The target was the EfeO-type cupredoxin-like domain-containing protein from Deinococcus.

Target sequence: MKAGLGAGLLGMGLLAGMVGAQANSTSAQSGAAQVQTVQVKLKEWTLGMQTVNIKGTAARFEVENDGQYPHAFKLEGKLGNQNFEIATPVLRAGEKSVLLVKLPAGTYEADCPVGDHEERGMKNTVVFGKK

Starting binder sequence: MKKFLRVLMNVPFDLPGGSLRIKILKDENGNIIPGMFLRAKSREAAKKILKKLEEYREEFKDDPEIYEFFEDAIEIVKEELQ

Predicted structure:
Amino acid sequence: MKAGLGAGLLGMGLLAGMVGAQANSTSAQSGAAQVQTVQVKLKEWTLGMQTVNIKGTAARFEVENDGQYPHAFKLEGKLGNQNFEIATPVLRAGEKSVLLVKLPAGTYEADCPVGDHEERGMKNTVVFGKK
Amino acid sequence: MKKFLRVLMNVPFDLPGGSLRIKILKDENGNIIPGMFLRAKSREAAKKILKKLEEYREEFKDDPEIYEFFEDAIEIVKEELQ
Repeated sequence: MKAGLGAGLLGMGLLAGMVGAQANSTSAQSGAAQVQTVQVKLKEWTLGMQTVNIKGTAARFEVENDGQYPHAFKLEGKLGNQNFEIATPVLRAGEKSVLLVKLPAGTYEADCPVGDHEERGMKNTVVFGKK
Repeated sequence: MKKFLRVLMNVPFDLPGGSLRIKILKDENGNIIPGMFLRAKSREAAKKILKKLEEYREEFKDDPEIYEFFEDAIEIVKEELQ
């Protein structure tokens, strides 16, 4: 007896609203495949880097202070006779920062510049451009 | 022959709840070495940083490598806003 074809007006309204929504993919042109994301979880007494090898020349370091002391993430090296360096701000416990860099293939040093934290072990050699 | 780096941009931008630093270098062969850090503790700070990045991006519309670097940075900030 009951056809179950009720609510047609509500169904039509919802269907019309949903049909146009599938065109979202046109804005998904991403350069993320060229930028390697690396997690950096600073904690006493390590940089906590997910990897120290960057396959290309572009990296996005997602830095978080998971420790109890203030920490920062600094990347540095020499190109010719000139020093290059860039660092996050000093991060308190639980704070986050993003460092985006593009560097020539080569070897660089990462460390925490706070106090004596590098000497305690907060350092790594980082390589860019390793295929 | 000695290589050296020229500073194309070295910009601080600080605001309540956030900061942006941009350092763009160029070597004698014309290679571009861009670097940026950002921090935003609030949605308001992130929106202001986004606007600043969009302004800087347009300054380099004739340099595809630098323009693309700012596009990547803008995407990062937009992700933080979601």

All structures were predicted and all effects on binding were computed from them, so nothing here was measured.

## Step 1

Leu5Thr left predicted affinity essentially unchanged. In the binder's first strand, leucine lay against target Leu79, Gln82 and Phe84. The smaller threonine lost Phe84 and a backbone hydrogen bond to Gln82, apparently at little cost. The starting sequence remained the working design.

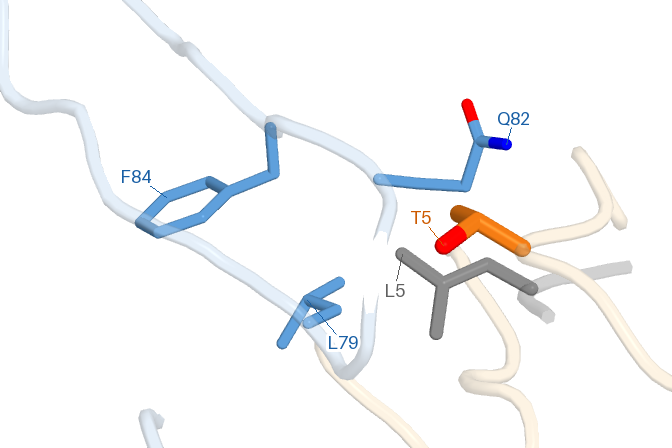
Leu5Thr near target Leu79, Gln82 and Phe84, with the old side chain gray, the new one orange and target residues blue. Throughout, dashed lines are the polar contacts of just the one model drawn; the text follows the consensus of the predictions, so the two can differ.

## Step 2

Phe4Tyr/Asn31Gln/Pro34Leu ranked better and became the working design. In the binder's third strand, the longer Gln31 reached target Pro104, where asparagine had made no steady contact. Leu34 kept proline's backbone hydrogen bond and side-chain contact with target Lys102, while loop residue Tyr4, like phenylalanine, only grazed target Gln82. Binder Ile33 also gained target Phe84. Broader packing may have helped, but no edit was isolated.

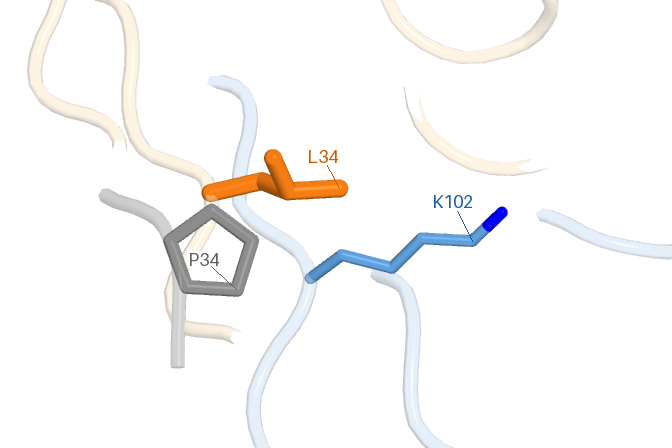
Pro34Leu beside target Lys102.

## Step 3

Leu34Val/Leu38Ala/Ile76Ala was computed to be unfavorable and was dropped. Val34 preserved the contacts with target Lys102. Ala38, in the third strand, lost the hydrogen bonds to target Ser97 and Val98 and the packing against Val98. In the second helix, Ala76 no longer reached target Arg60, Val98 or Leu100. The binder shifted, plausibly because the alanines left a largely hydrophobic patch uncovered.

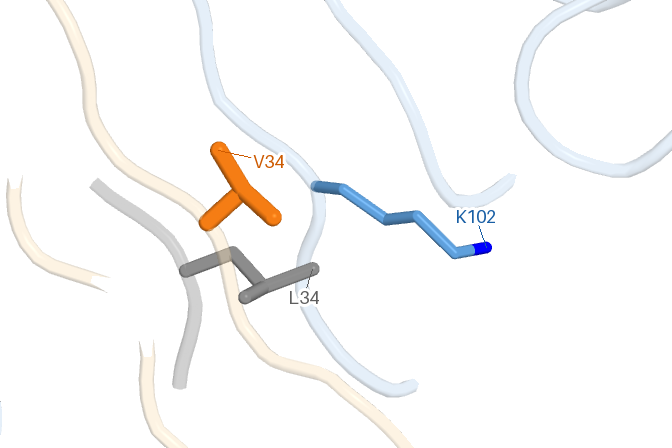
Leu34Val beside target Lys102.

## Step 4

Arg6Lys/Phe37Tyr/Ile76Met underperformed in silico and was not kept. Neither side chain at binder position 6 touched the target steadily. Tyr37 retained target Thr88, Pro89 and Leu99 but lost Ala87, and Met76 lost target Leu100. The salt bridge from binder Glu79 to target Arg60 also broke as the pose moved. Poorer fit in either the strand or the helix could have been responsible.

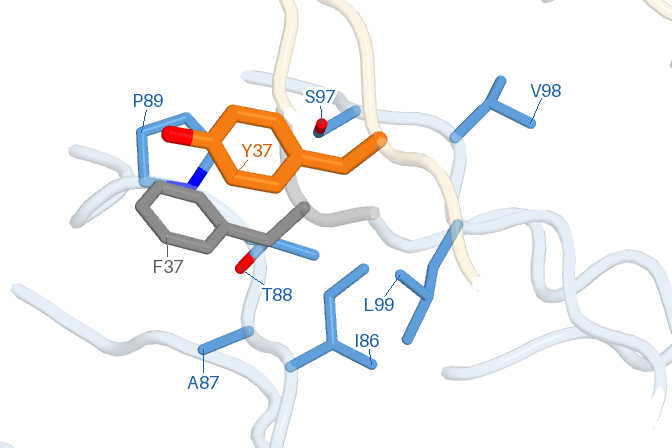
Phe37Tyr with target residues including Ala87, Thr88, Pro89 and Leu99.

## Step 5

Predicted affinity fell with Gln31Asn/Leu34Pro/Met36Ile, which was discarded. The first two edits restored starting residues, and the shorter Asn31 lost target Pro104. Pro34 and Ile36 maintained the third strand's backbone hydrogen bonds to target Lys102 and Leu100, although the binder moved. The effect of Met36Ile could not be separated from that of the reversions.

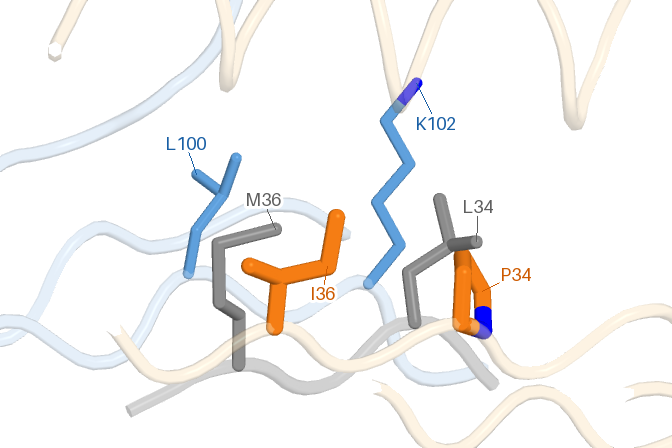
Leu34Pro and Met36Ile alongside target Leu100 and Lys102.

## Step 6

Leu38Ile/Arg39Lys outperformed the working design in silico and replaced it. Ile38 kept the hydrogen bonds to target Ser97 and Val98 but gave up side-chain contact with Val98. Lys39 preserved arginine's salt bridge to target Glu95 and, in a shifted pose, rested against target Pro89 and Leu91 instead of Lys96. Isoleucine's preference for strands or the new lysine contacts may have contributed.

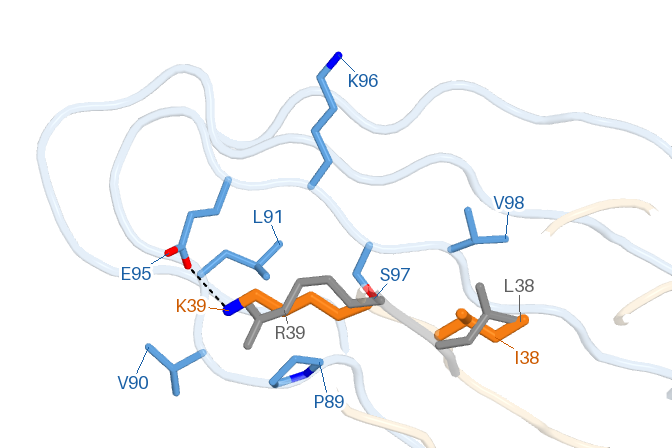
Leu38Ile and Arg39Lys with target residues including Pro89, Leu91, Glu95 and Val98.

## Step 7

Leu25Phe ranked about the same and was not adopted. Leucine, in the binder's second strand, had only brushed target Phe84. The binder moved and the larger ring found no steady partner, so the added bulk supplied no new packing.

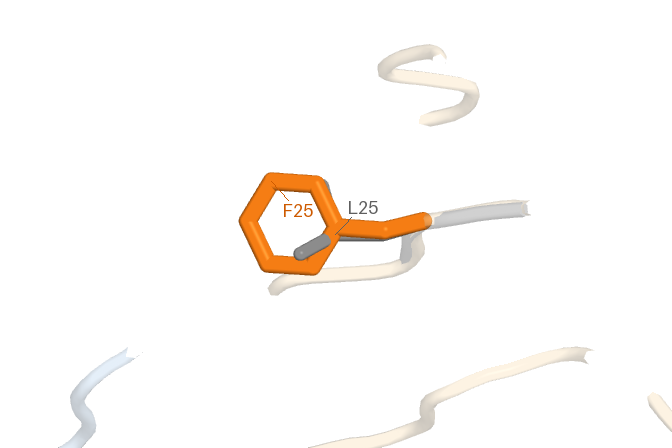
Leu25Phe, with the old binder overlaid on the new pose and no target residue close enough to draw.

## Step 8

Tyr4Ser/Gln31Arg/Phe69Tyr was predicted to destabilize the complex greatly and was rejected. Ser4 and Arg31 largely gave up contact with target Gln82 and Pro104, respectively. In the second helix, Phe69 had covered target Leu100, Val101 and Lys102, whereas tyrosine kept only Leu100 and hydrogen-bonded to its backbone. The pose changed and the salt bridge to target Arg60 disappeared. The new hydrogen bond apparently did not offset these losses.

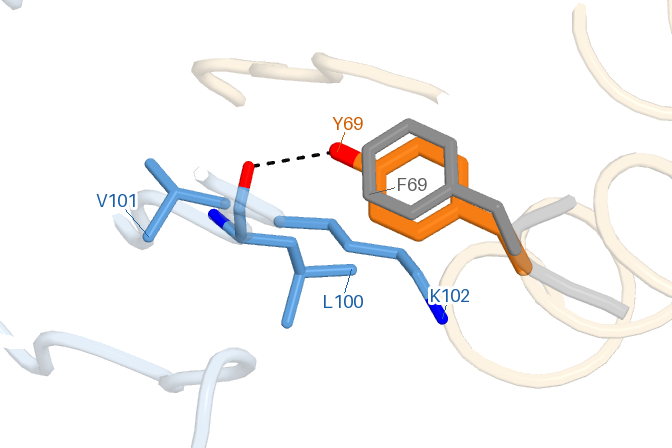
Phe69Tyr near target Leu100, Val101 and Lys102.

## Step 9

Lys23Phe/Leu34Val/Met36Phe ranked far worse and was set aside. Lys23, in the second strand, had touched target Phe84 and hydrogen-bonded to the backbone of target Glu85. Phenylalanine, whose side chain cannot donate that bond, met target Ile86 instead. Val34 lost side-chain contact with target Lys102, while Phe36 added packing against target Leu100. The lost bond or the added bulk may have displaced the binder.

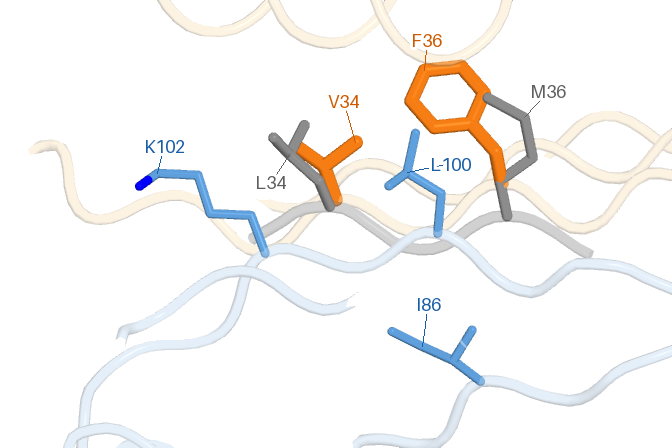
Leu34Val and Met36Phe with target Ile86, Leu100 and Lys102.

## Step 10

Lys39Ser lowered predicted affinity, so lysine stayed. Serine lost the salt bridge to target Glu95 and the packing against Pro89 and Leu91, making only glancing contacts. The edit removed both a charge and a long aliphatic stem, and either could have mattered.

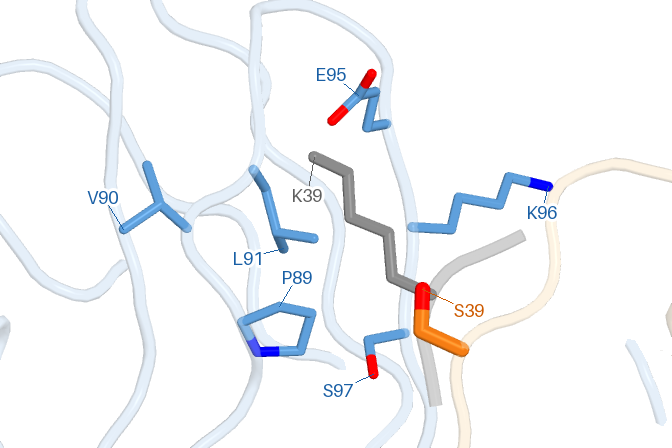
Lys39Ser with target residues including Pro89, Leu91 and Glu95.

## Step 11

Gln31Met/Lys39Leu was computed to be neutral and was not carried forward. Met31 touched target Pro104 as glutamine had. Leu39 lost lysine's contacts, including the salt bridge, and settled against target Ser97 in an altered pose. Nonpolar packing may therefore have substituted for the charge pair, unless methionine masked a cost.

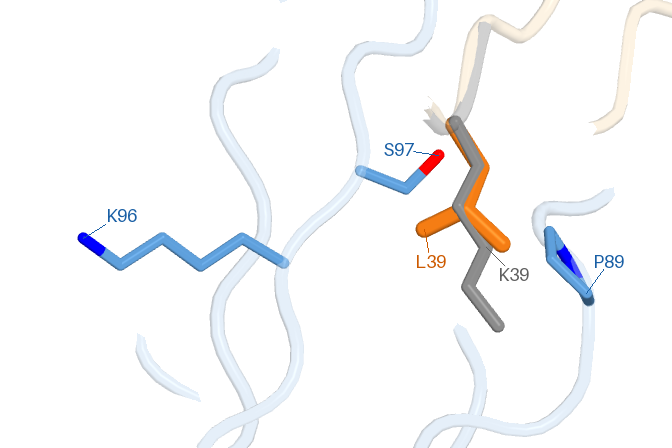
Lys39Leu near target Pro89, Lys96 and Ser97, with the old binder overlaid on the new pose.

## Step 12

Lys39Asp was predicted to destabilize the complex and was dropped. The short, acidic side chain lost lysine's packing and salt bridge and only skimmed target Lys96 and Ser97. The binder shifted, and its Lys41 also lost a salt bridge to target Glu95. Charge repulsion from that glutamate probably compounded the lack of reach.

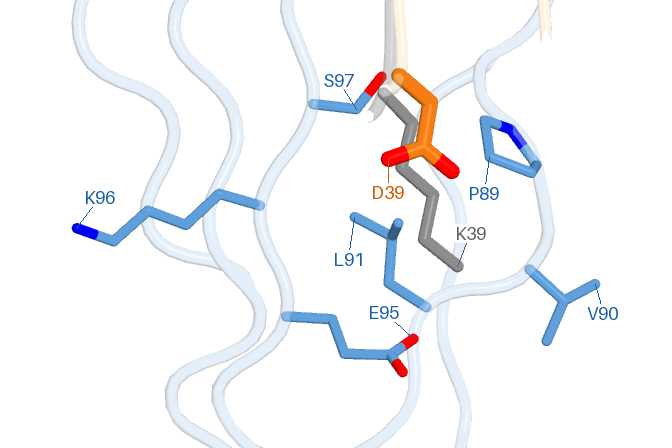
Lys39Asp with target residues including Glu95, Lys96 and Ser97.

## Step 13

Ile33Phe/Phe69Val made no clear difference in silico and was not retained. Phe33 added target Leu103 to isoleucine's partners, Leu79, Phe84 and Pro104. Val69 withdrew from target Leu100 and Val101 and scarcely reached Lys102, and the salt bridge to target Arg60 was lost as the binder moved. A gain on the strand may have balanced losses on the helix.

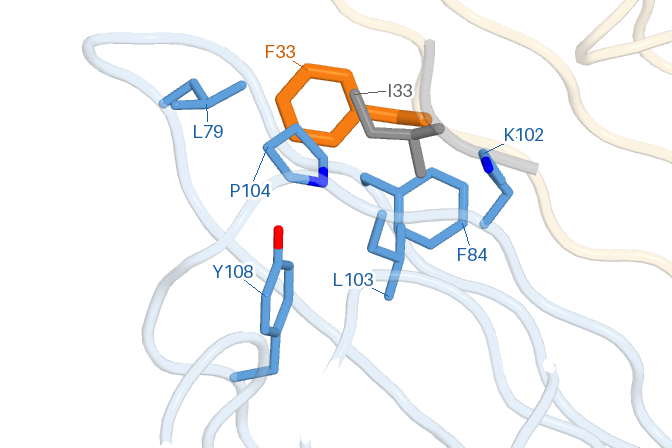
Ile33Phe near target Leu79, Phe84, Leu103 and Pro104, with the old binder overlaid on the new pose.

## Step 14

With Met36Ile, predicted affinity rose sharply, and this variant became the working design. Both side chains left the backbone hydrogen bond to target Leu100 intact, so local contacts did not explain the gain. In the new pose, binder Leu5, Arg21 and Asp27 gained target Phe84, Pro89 and Leu79, respectively, while binder Phe37 lost target Ala87 and Leu99 and the hydrogen bond to target Ser97 disappeared. Beta-branched isoleucine may have steadied the strand. In step 5, the accompanying reversions or the different background had presumably hidden this benefit.

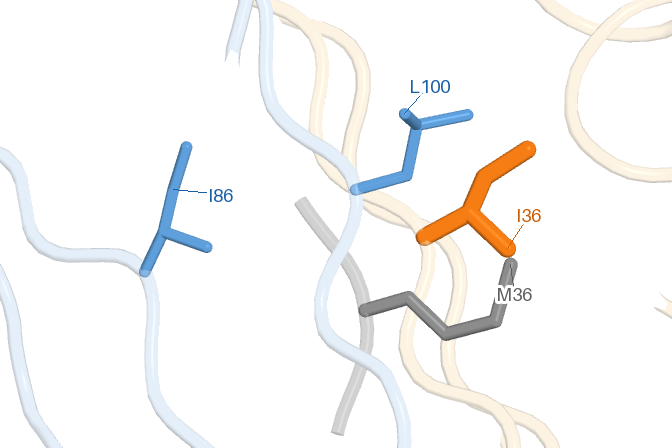
Met36Ile near target Ile86 and Leu100.

## Step 15

Ile36Tyr/Phe37Ile/Ile76Leu underperformed badly in silico and was discarded. Tyr36 kept the backbone bond to target Leu100. Ile37 traded target Pro89, Leu91 and Ser97 for Ile86, Ala87 and Leu99, and Leu76 lost target Val98 and Leu100 while hardly reaching Arg60. The contacts gained in step 14 vanished, suggesting that this pose depended on side-chain shape as well as hydrophobicity.

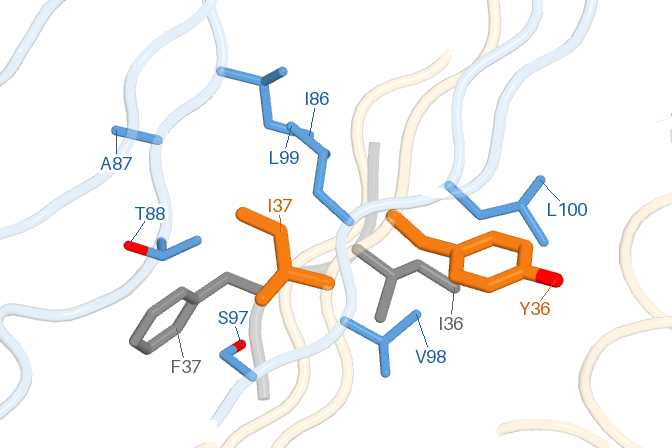
Ile36Tyr and Phe37Ile with target residues including Ile86, Thr88, Leu99 and Leu100.

## Step 16

Leu34Val had no appreciable effect on predicted affinity, and leucine was retained. Valine kept both the backbone bond and the side-chain contact with target Lys102. This tolerance suggested that the accompanying edits had caused the declines in steps 3 and 9, although the backgrounds differed.

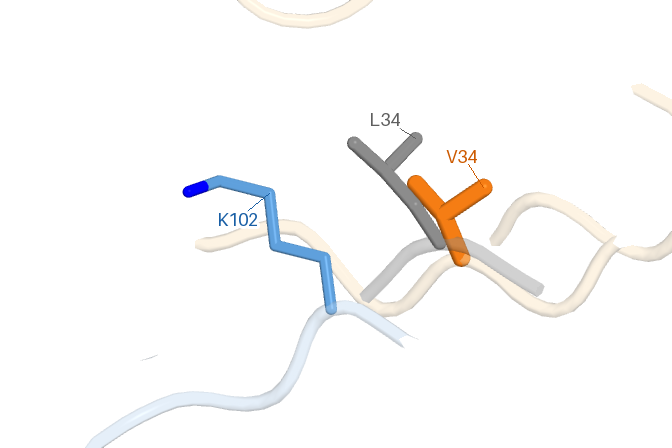
Leu34Val next to target Lys102.

## Step 17

Lys41Arg ranked level with the working design and was not adopted. This binder loop residue kept its salt bridge to target Glu95. Arginine lost lysine's packing against that glutamate but avoided its close approach to the like-charged target Arg92, and these effects may have cancelled.

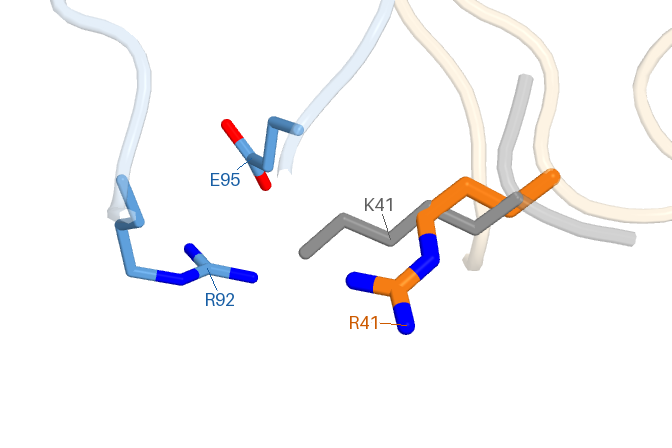
Lys41Arg near target Arg92 and Glu95.

## Step 18

Ile76Tyr was computed to be roughly neutral, so isoleucine stayed. Tyrosine retained target Arg60 and Val98 but lost Leu100. As the pose adjusted, binder Ile38 gained packing against target Val98, which may have compensated.

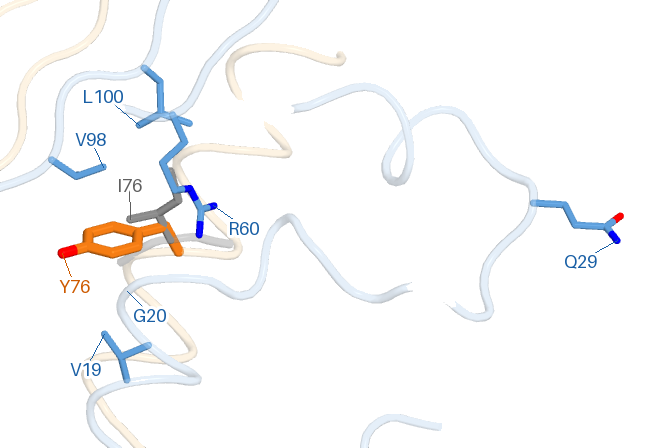
Ile76Tyr with target residues including Arg60, Val98 and Leu100.

## Step 19

Gln31Met/Lys39Gln/Glu79Tyr was computed to be strongly unfavorable and was rejected. Met31 kept target Pro104. Gln39 exchanged the salt bridge to target Glu95 and the contact with Ser97 for a hydrogen bond to the backbone of target Lys96. Tyr79, in the second helix, lost the salt bridge to target Arg60 and found no replacement, and binder Ile76 lost target Leu100. Each bridge had been lost separately without clear penalty in steps 11 and 13, so their joint loss or the reduced packing may have been responsible.

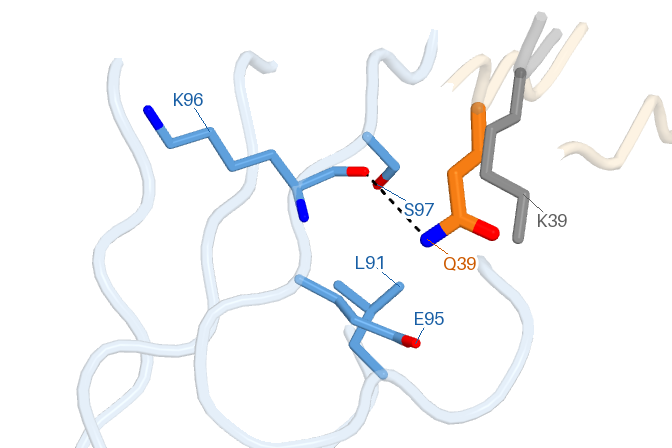
Lys39Gln near target Leu91, Glu95, Lys96 and Ser97.

## Final design and target preferences

The best design came from step 14 and carried Phe4Tyr/Asn31Gln/Pro34Leu/Met36Ile/Leu38Ile/Arg39Lys. It ranked far better than the start, and its interface was predicted with confidence.

Final binder sequence: MKKYLRVLMNVPFDLPGGSLRIKILKDENGQIILGIFIKAKSREAAKKILKKLEEYREEFKDDPEIYEFFEDAIEIVKEELQ

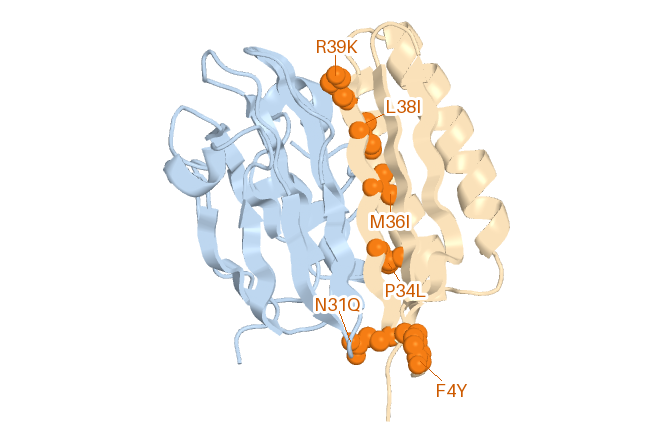
The final complex, with the target pale blue, the binder pale orange and side chains that differ from the start as orange spheres.

The predictions favored a binder strand paired with the target's, with backbone hydrogen bonds from binder positions 34, 36 and 38 to target Lys102, Leu100 and Val98. Isoleucine at 36 gave the only gain traced to a single edit. Leucine or valine suited 34, and the best design had isoleucine at 38.

Around this strand, the models favored hydrophobic side chains: isoleucine or possibly phenylalanine at 33 near target Phe84 and Pro104, Phe37 over target Pro89, and Phe69 and Ile76 around target Leu100, with tyrosine tolerated at 76. Glutamine or methionine at 31 reached target Pro104. At the edges, the preferred arrangement placed Lys39 and a basic residue at 41 by target Glu95, Glu79 opposite target Arg60, and Lys23 by the backbone of target Glu85. Leucine also appeared acceptable at 39.

The predictions argued most directly against short polar or acidic residues at binder position 39. Aromatics at 23 or 36, alanines at 38 and 76, replacement of Phe37, tyrosine at 69 and removal of the charges at both 39 and 79 were also disfavored, though only in combinations that left their individual costs uncertain.